The target is an HTH OST-type domain of bovine Tudor domain-containing protein 7. The site spans helices and neighbouring loops, mixing charged and hydrophobic side chains.

Target sequence: MPGDFKEKVAELLVKYSSGLWASALPKTFEDMYKVKLPEDALKNLDLLSDVCTVDYISGNPQKAILYAKL

Starting nanobody: DVQLVESGGGLVQPGGSLRLSCAASGFTVSDATMSWFRQAPGKEREFIGAILRITGGTYYADSEKGRFTISRDNSKNTLYLQMNSLRPEDTAVYYCAALRRLRSGGLSFYLYWGQGTLVTVSS

Co-folded model of the target and the binder:
Amino acid sequence: MPGDFKEKVAELLVKYSSGLWASALPKTFEDMYKVKLPEDALKNLDLLSDVCTVDYISGNPQKAILYAKL
Amino acid sequence: DVQLVESGGGLVQPGGSLRLSCAASGFTVSDATMSWFRQAPGKEREFIGAILRITGGTYYADSEKGRFTISRDNSKNTLYLQMNSLRPEDTAVYYCAALRRLRSGGLSFYLYWGQGTLVTVSS
């Protein structure tokens, strides 16, 4: 797994200190870095858990909020 | 020990300019994503812009285009915010922040904050 995209996610979340909906991550990532987010990150947000906090809402995997770690 | 110390805040008249500094210790600013935020009274903290570690380039909030410039001086380990054409609405406490990579056998990223410097824009 390329560690490069994980650091980019951590860096992106600096801008969204109040959190970013996981559903907005692909577009936000592409706008900032001009490359697409790897599909594996979209399918399994737990792959990002070492570089951000993932908060699942109501057990729905498509209702997650991502935060920068403090 | 990581420390971020903002300075350069003060009272300035509308239309004026001010340069804020953020002196970093305990890490090298070029090894982190360095950013500026502000918080006006009664409002949520607002992102202004950043120098991204990965690209080395600057990235600004859409609302701040054209008036504010972020730079750094690696020889002084210091981040700057140049603010021009200041307005009363720019009155806020300004914070710098650092996204640092921490290693203890793995890869982790943590966001560190300074204590802030007050900018007041008023006649």

Numbering runs sequentially along each chain, without an antibody scheme. Every structure and outcome here is computed, and none is measured.

## Candidate 1

What happens with R53K, which swaps one positive side chain for another in the binder's CDR2?

Prediction: It ranks higher and becomes the current lead. The starting nanobody has no reliable pose, whereas K53 forms a salt bridge with target E7 and a backbone hydrogen bond to target E11. Positive charge suits this acidic patch, but arginine carries it too, so charge alone cannot explain the gain.

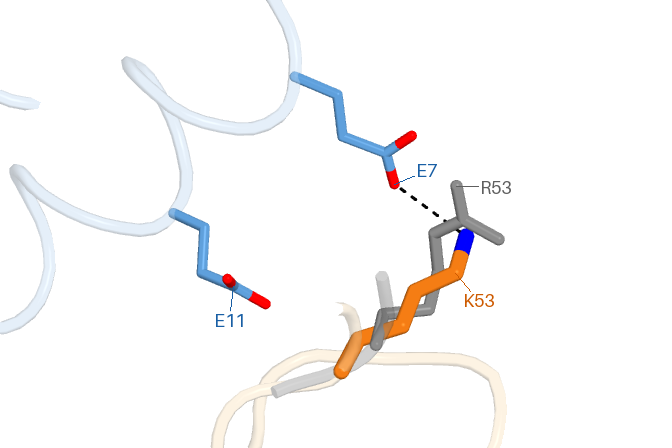
R53K beside target E7 and E11, with the old side chain gray, the new one orange and target residues blue. These views use one predicted model apiece and draw its polar contacts as dashes; only those that persist from model to model count as bonds in the text.

## Candidate 2

How does CDR3 respond to L107T+S108R?

Prediction: Binding is less likely, by the model. In the current lead, L107 rests against target K69, and S108 shares a backbone hydrogen bond with target D50. Arginine might seem a natural partner for aspartate, yet no dependable pose remains. Either substitution could be responsible.

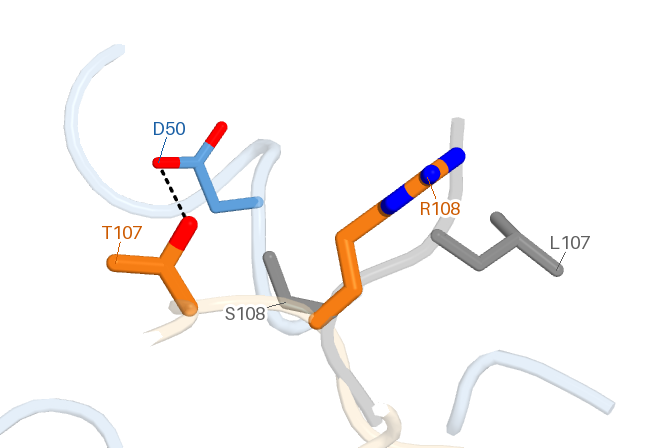
L107T+S108R near target D50, with the previous binder superimposed.

## Candidate 3

What about I54V+Y110K, trimming CDR2 and adding charge to CDR3?

Prediction: The pair ranks lower. Binder I54 normally nestles among target E7, K8, E11 and Y33, while Y110 lies against target K69 and L70. The model cannot place this candidate confidently. Repulsion between the new lysine and target K69 is conceivable, but neither substitution is tested alone.

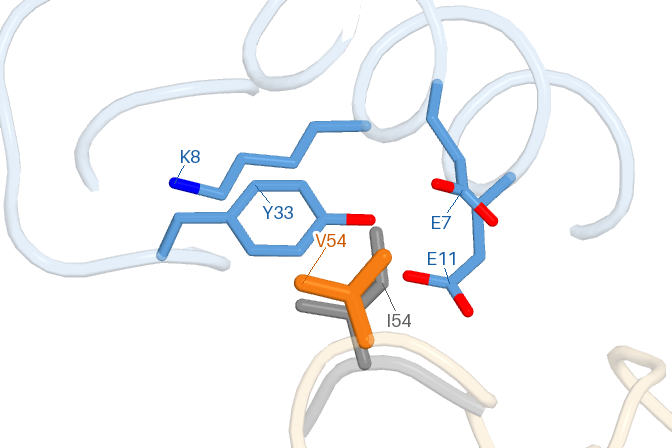
I54V with target E7, K8, E11 and Y33.

## Candidate 4

What does T33H do in CDR1?

Prediction: Predicted affinity is far lower. Binder T33 hydrogen-bonds to target E11 and fits against E11 and V14; with histidine, the pose becomes uncertain. The ring probably cannot fit where threonine's small side chain delivers its hydroxyl.

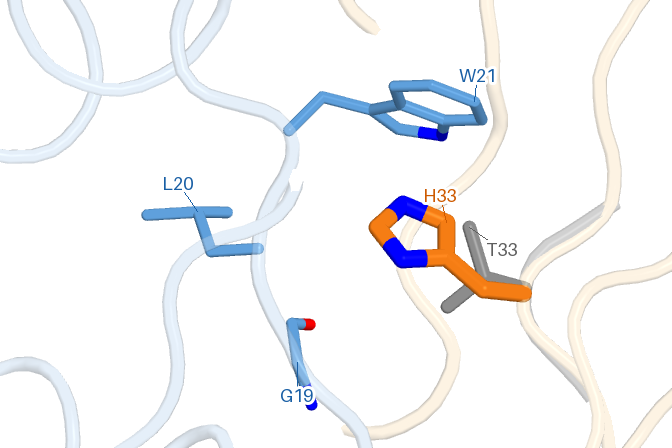
T33H with target G19, L20 and W21, the previous binder superimposed.

## Candidate 5

Suppose K53N+S108R moves a positive charge from CDR2 to CDR3. What follows?

Prediction: This candidate ranks lower, and has no settled pose. Asparagine cannot reproduce the salt bridge from K53 to target E7. Yet S108R, at the backbone contact with target D50, also appears in candidate 2, so the lost charge may not be the cause.

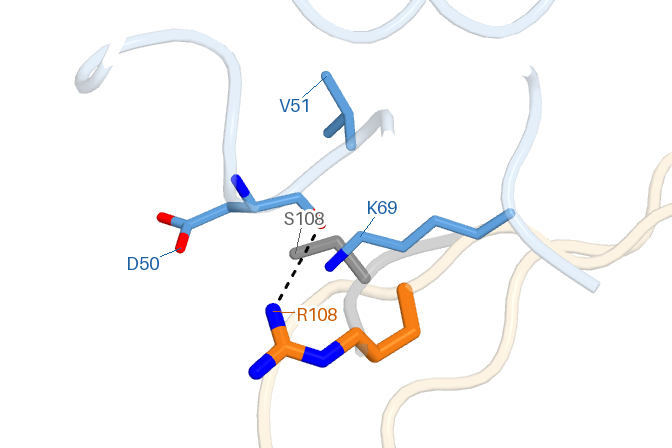
S108R with target D50, V51 and K69.

## Candidate 6

Where does T55K+R101V land?

Prediction: It ranks below the current lead. Binder T55 touches only target Y33, while K55 keeps that contact, adds M32, and hydrogen-bonds with E11 and M32. V101 meets target E7, where R101 has no consistent partner, and binder L107 and F109 reach target G3 and K6, respectively. These added contacts do not explain the decline.

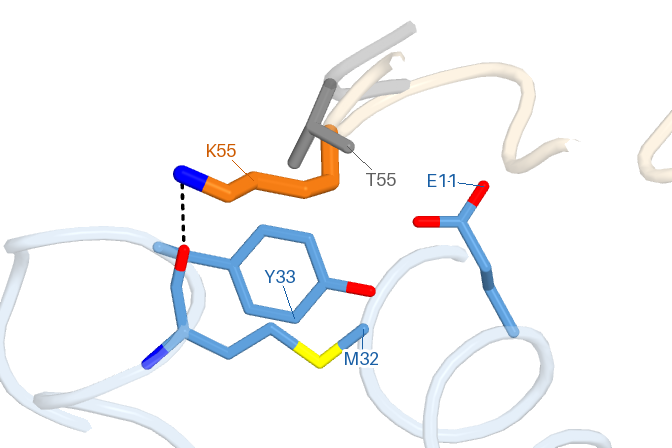
T55K beside target E11, M32 and Y33.

## Candidate 7

How do the two rings of T33W+K53H fare?

Prediction: The model finds binding far less likely, and offers no trustworthy pose. Tryptophan removes the hydroxyl that bonds to target E11, and mostly neutral histidine is a poor salt-bridge partner for target E7. Crowding at binder position 33 would fit candidate 4, though both substitutions may contribute.

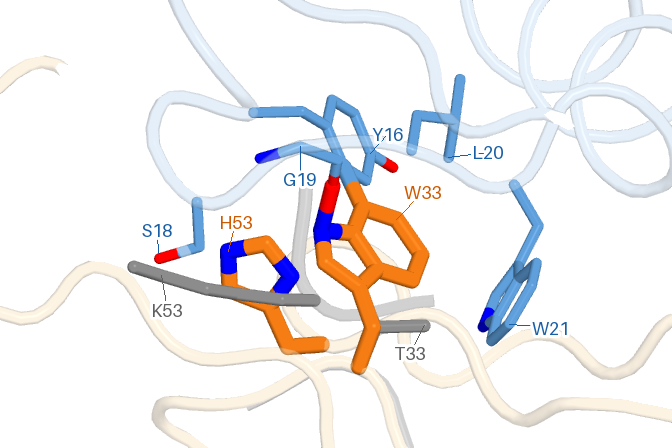
T33W+K53H with target Y16, S18, G19, L20 and W21, the previous binder superimposed.

## Candidate 8

And T33Y+Y110Q, which adds one tyrosine and removes another?

Prediction: It ranks far lower, with its pose unresolved. Tyrosine has a hydroxyl, but probably holds it too far out to mimic T33 at target E11. Glutamine meanwhile removes the ring lying against target K69 and L70.

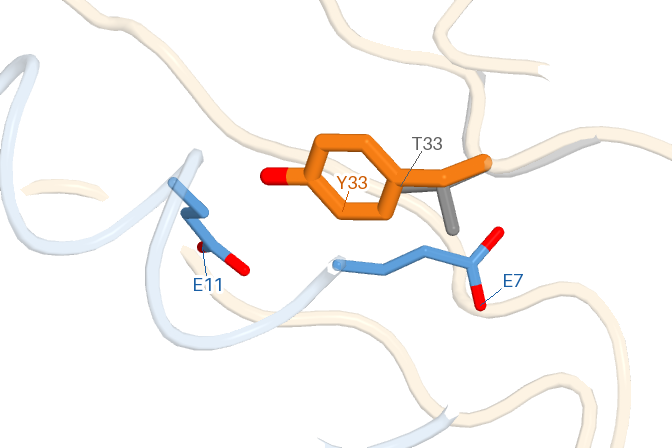
T33Y with target E7 and E11, the previous binder superimposed.

## Candidate 9

What comes of R101Y+F109Y in CDR3?

Prediction: Modelled affinity is probably lower. Y101, like R101, finds no lasting partner, and Y109 meets the same target residues as F109: E7, A10 and V51. Binder L107 gains contact with target D50, and S108 with target K69, so the contacts give no clear reason for a loss.

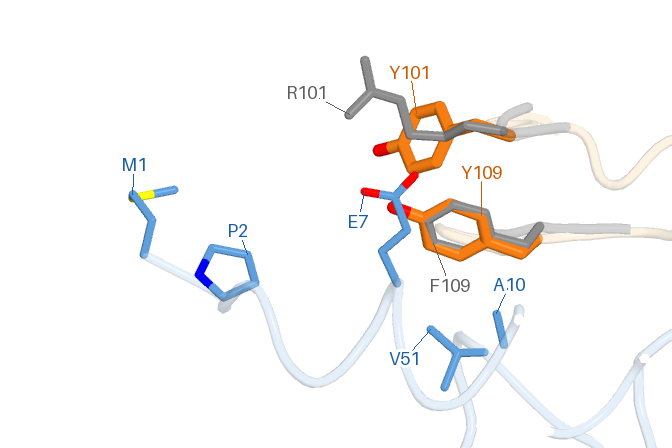
R101Y+F109Y with target M1, P2, E7, A10 and V51.

## Candidate 10

What if K53R+I54V restores arginine and shortens its neighbour?

Prediction: Computed affinity is higher, and this becomes the current lead. R53 keeps the bonds to target E7 and E11. V54 gives up target Y33 but retains E7, K8 and E11. Elsewhere, binder Y59 gains a hydrogen bond to target K15, and L111 reaches target V14.

Only I54V now separates the design from the start, so valine earns the credit in that comparison. Perhaps it lets the loop seat better beside arginine; candidate 3 shows that it guarantees nothing in other company.

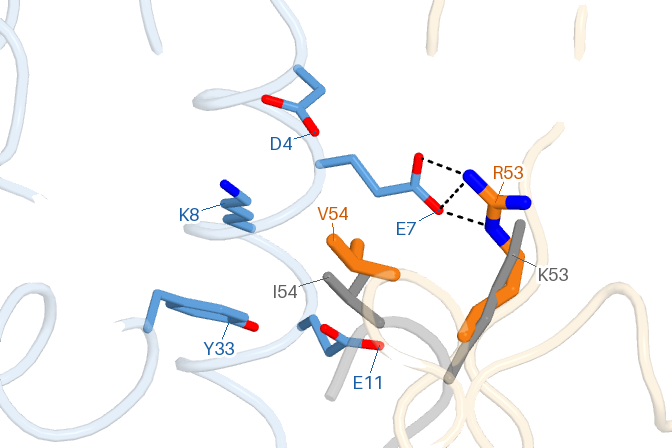
K53R+I54V with target D4, E7, K8, E11 and Y33.

## Candidate 11

What is the effect of F109R+Y110E, exchanging aromatic rings for charges?

Prediction: Expected affinity is far lower. Binder F109 covers target E7, A10 and V51, and Y110 lies along target K69 and L70. Although the new charges look complementary to E7 and K69, no convincing pose emerges. Lost hydrophobic packing is a plausible cause.

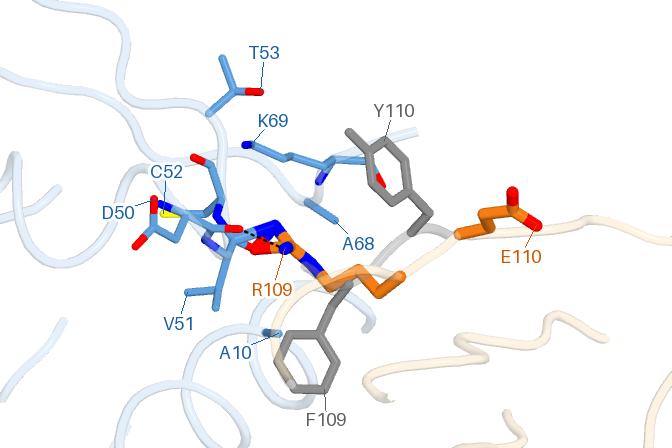
F109R+Y110E with target residues including A10, D50, V51 and K69.

## Candidate 12

How does T33L+V54H compare?

Prediction: It ranks far lower, and the model cannot settle on a pose. Both original residues contact target E11. Leucine lacks threonine's hydroxyl, while histidine may crowd valine's place beside target E7 and K8. Their effects cannot be separated here.

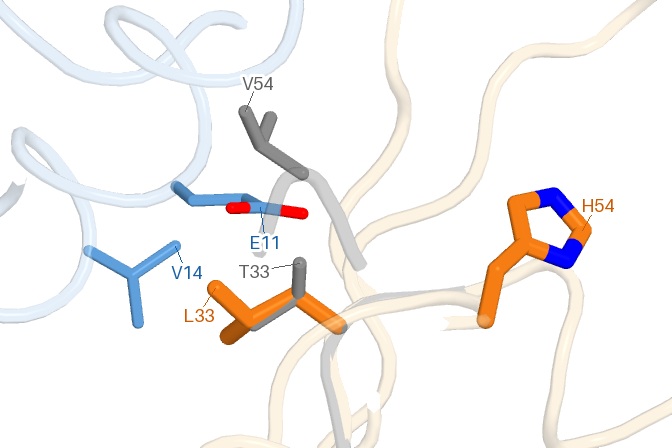
T33L+V54H with target E11 and V14, the previous binder superimposed.

## Candidate 13

What do the smaller side chains of Y59V+L107T bring?

Prediction: Binding is more likely, by the model, and both are carried forward. Where L107 only grazes target D50 and V51, T107 hydrogen-bonds to D50 and meets target K6. V59 loses tyrosine's hydrogen bond to target K15 and its contact with M32. Binder R53 adds packing against target E7, while Y110 and L111 release target K69, and L111 also leaves target V14.

A small polar residue plausibly suits the charged surroundings of position 107. Still, L107T ranks lower alongside S108R in candidate 2, and is never tested alone.

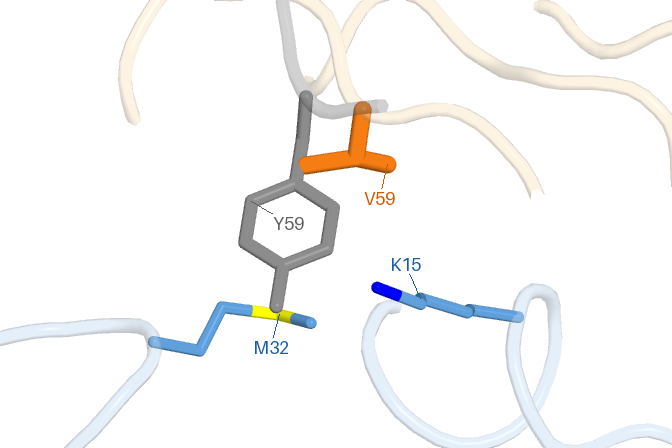
Y59V beside target K15 and M32.

## Candidate 14

Which way does L52T+T107P move the design?

Prediction: It ranks slightly lower. T52 keeps leucine's contact with target E11 but loses M32. P107 touches target D50 without the hydrogen bond, and leaves K6. A salt bridge that binder R101 makes with target E7 in the current lead also disappears. New contacts from other binder residues to target M32, D50 and K69 may soften these losses.

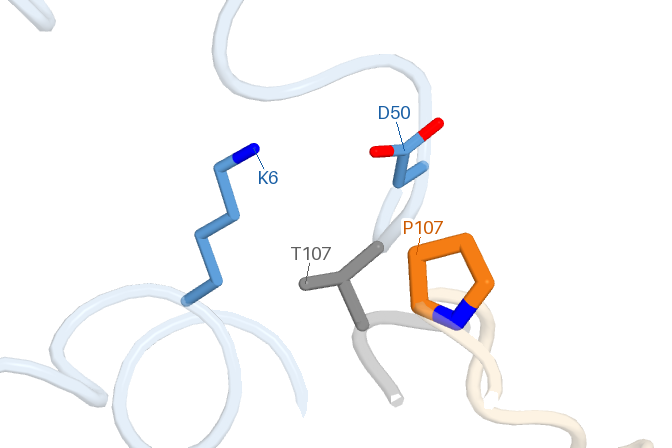
T107P with target K6 and D50.

## Candidate 15

What should we expect from S35N+Y110K?

Prediction: Predicted affinity is higher, making this the current lead. N35, like serine, only brushes target V14. K110 skims target L70, replacing a tyrosine that by now has no stable contact, which may explain why lysine is tolerated here. The gains appear elsewhere: binder L52 reaches target Y33, V59 meets target M32, and D62 hydrogen-bonds to target Y16. An indirect adjustment is possible, but neither substitution can claim it alone.

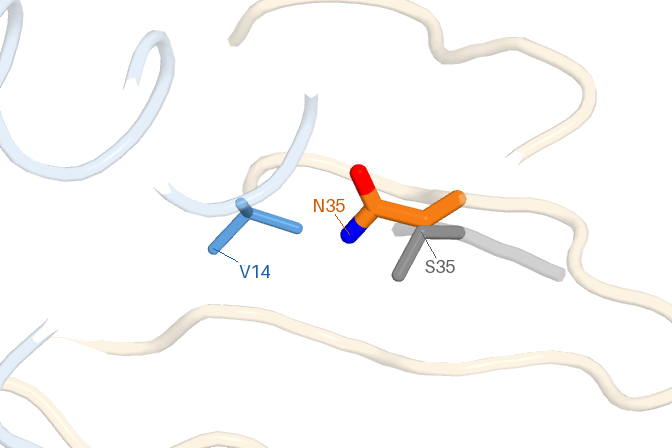
S35N beside target V14.

## What the target wants

Candidate 15 is the best design, ranking far higher than the start, with a confidently modelled interface. It carries S35N+I54V+Y59V+L107T+Y110K.

Final sequence: DVQLVESGGGLVQPGGSLRLSCAASGFTVSDATMNWFRQAPGKEREFIGAILRVTGGTVYADSEKGRFTISRDNSKNTLYLQMNSLRPEDTAVYYCAALRRLRSGGTSFKLYWGQGTLVTVSS

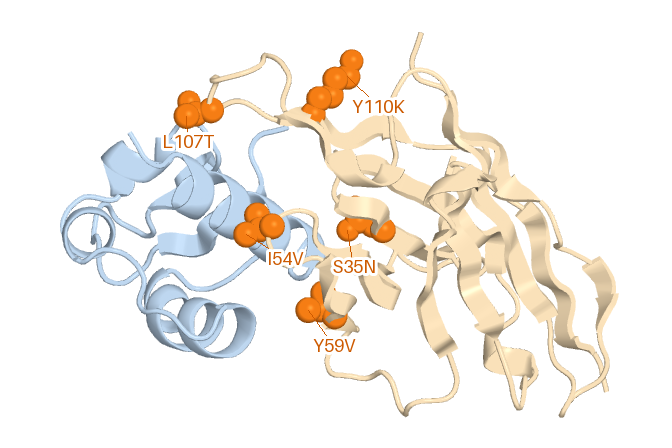
The final complex, with the target pale blue, the binder pale orange and side chains that differ from the start as orange spheres.

Around target E7 and E11, the predictions favor a small hydroxyl-bearing threonine at binder position 33, a positive residue at 53, and compact valine at 54 beside R53. Binder R101 adds another salt bridge to E7.

They also favor keeping the surrounding hydrophobic contacts: binder F109 against target A10 and V51, and L52 against target M32 and Y33. Binder F37, F47 and L99 cover target V14, and D62 pairs with target K15, though these positions are untested. Near target K6 and D50, threonine at 107 appears suitable.

The predictions argue against larger residues at binder position 33, combinations that remove the charge at 53 or include S108R, and charging both 109 and 110 together. Extra contacts alone do not ensure a higher rank, and a substitution from a losing pair can deserve another try in a different background.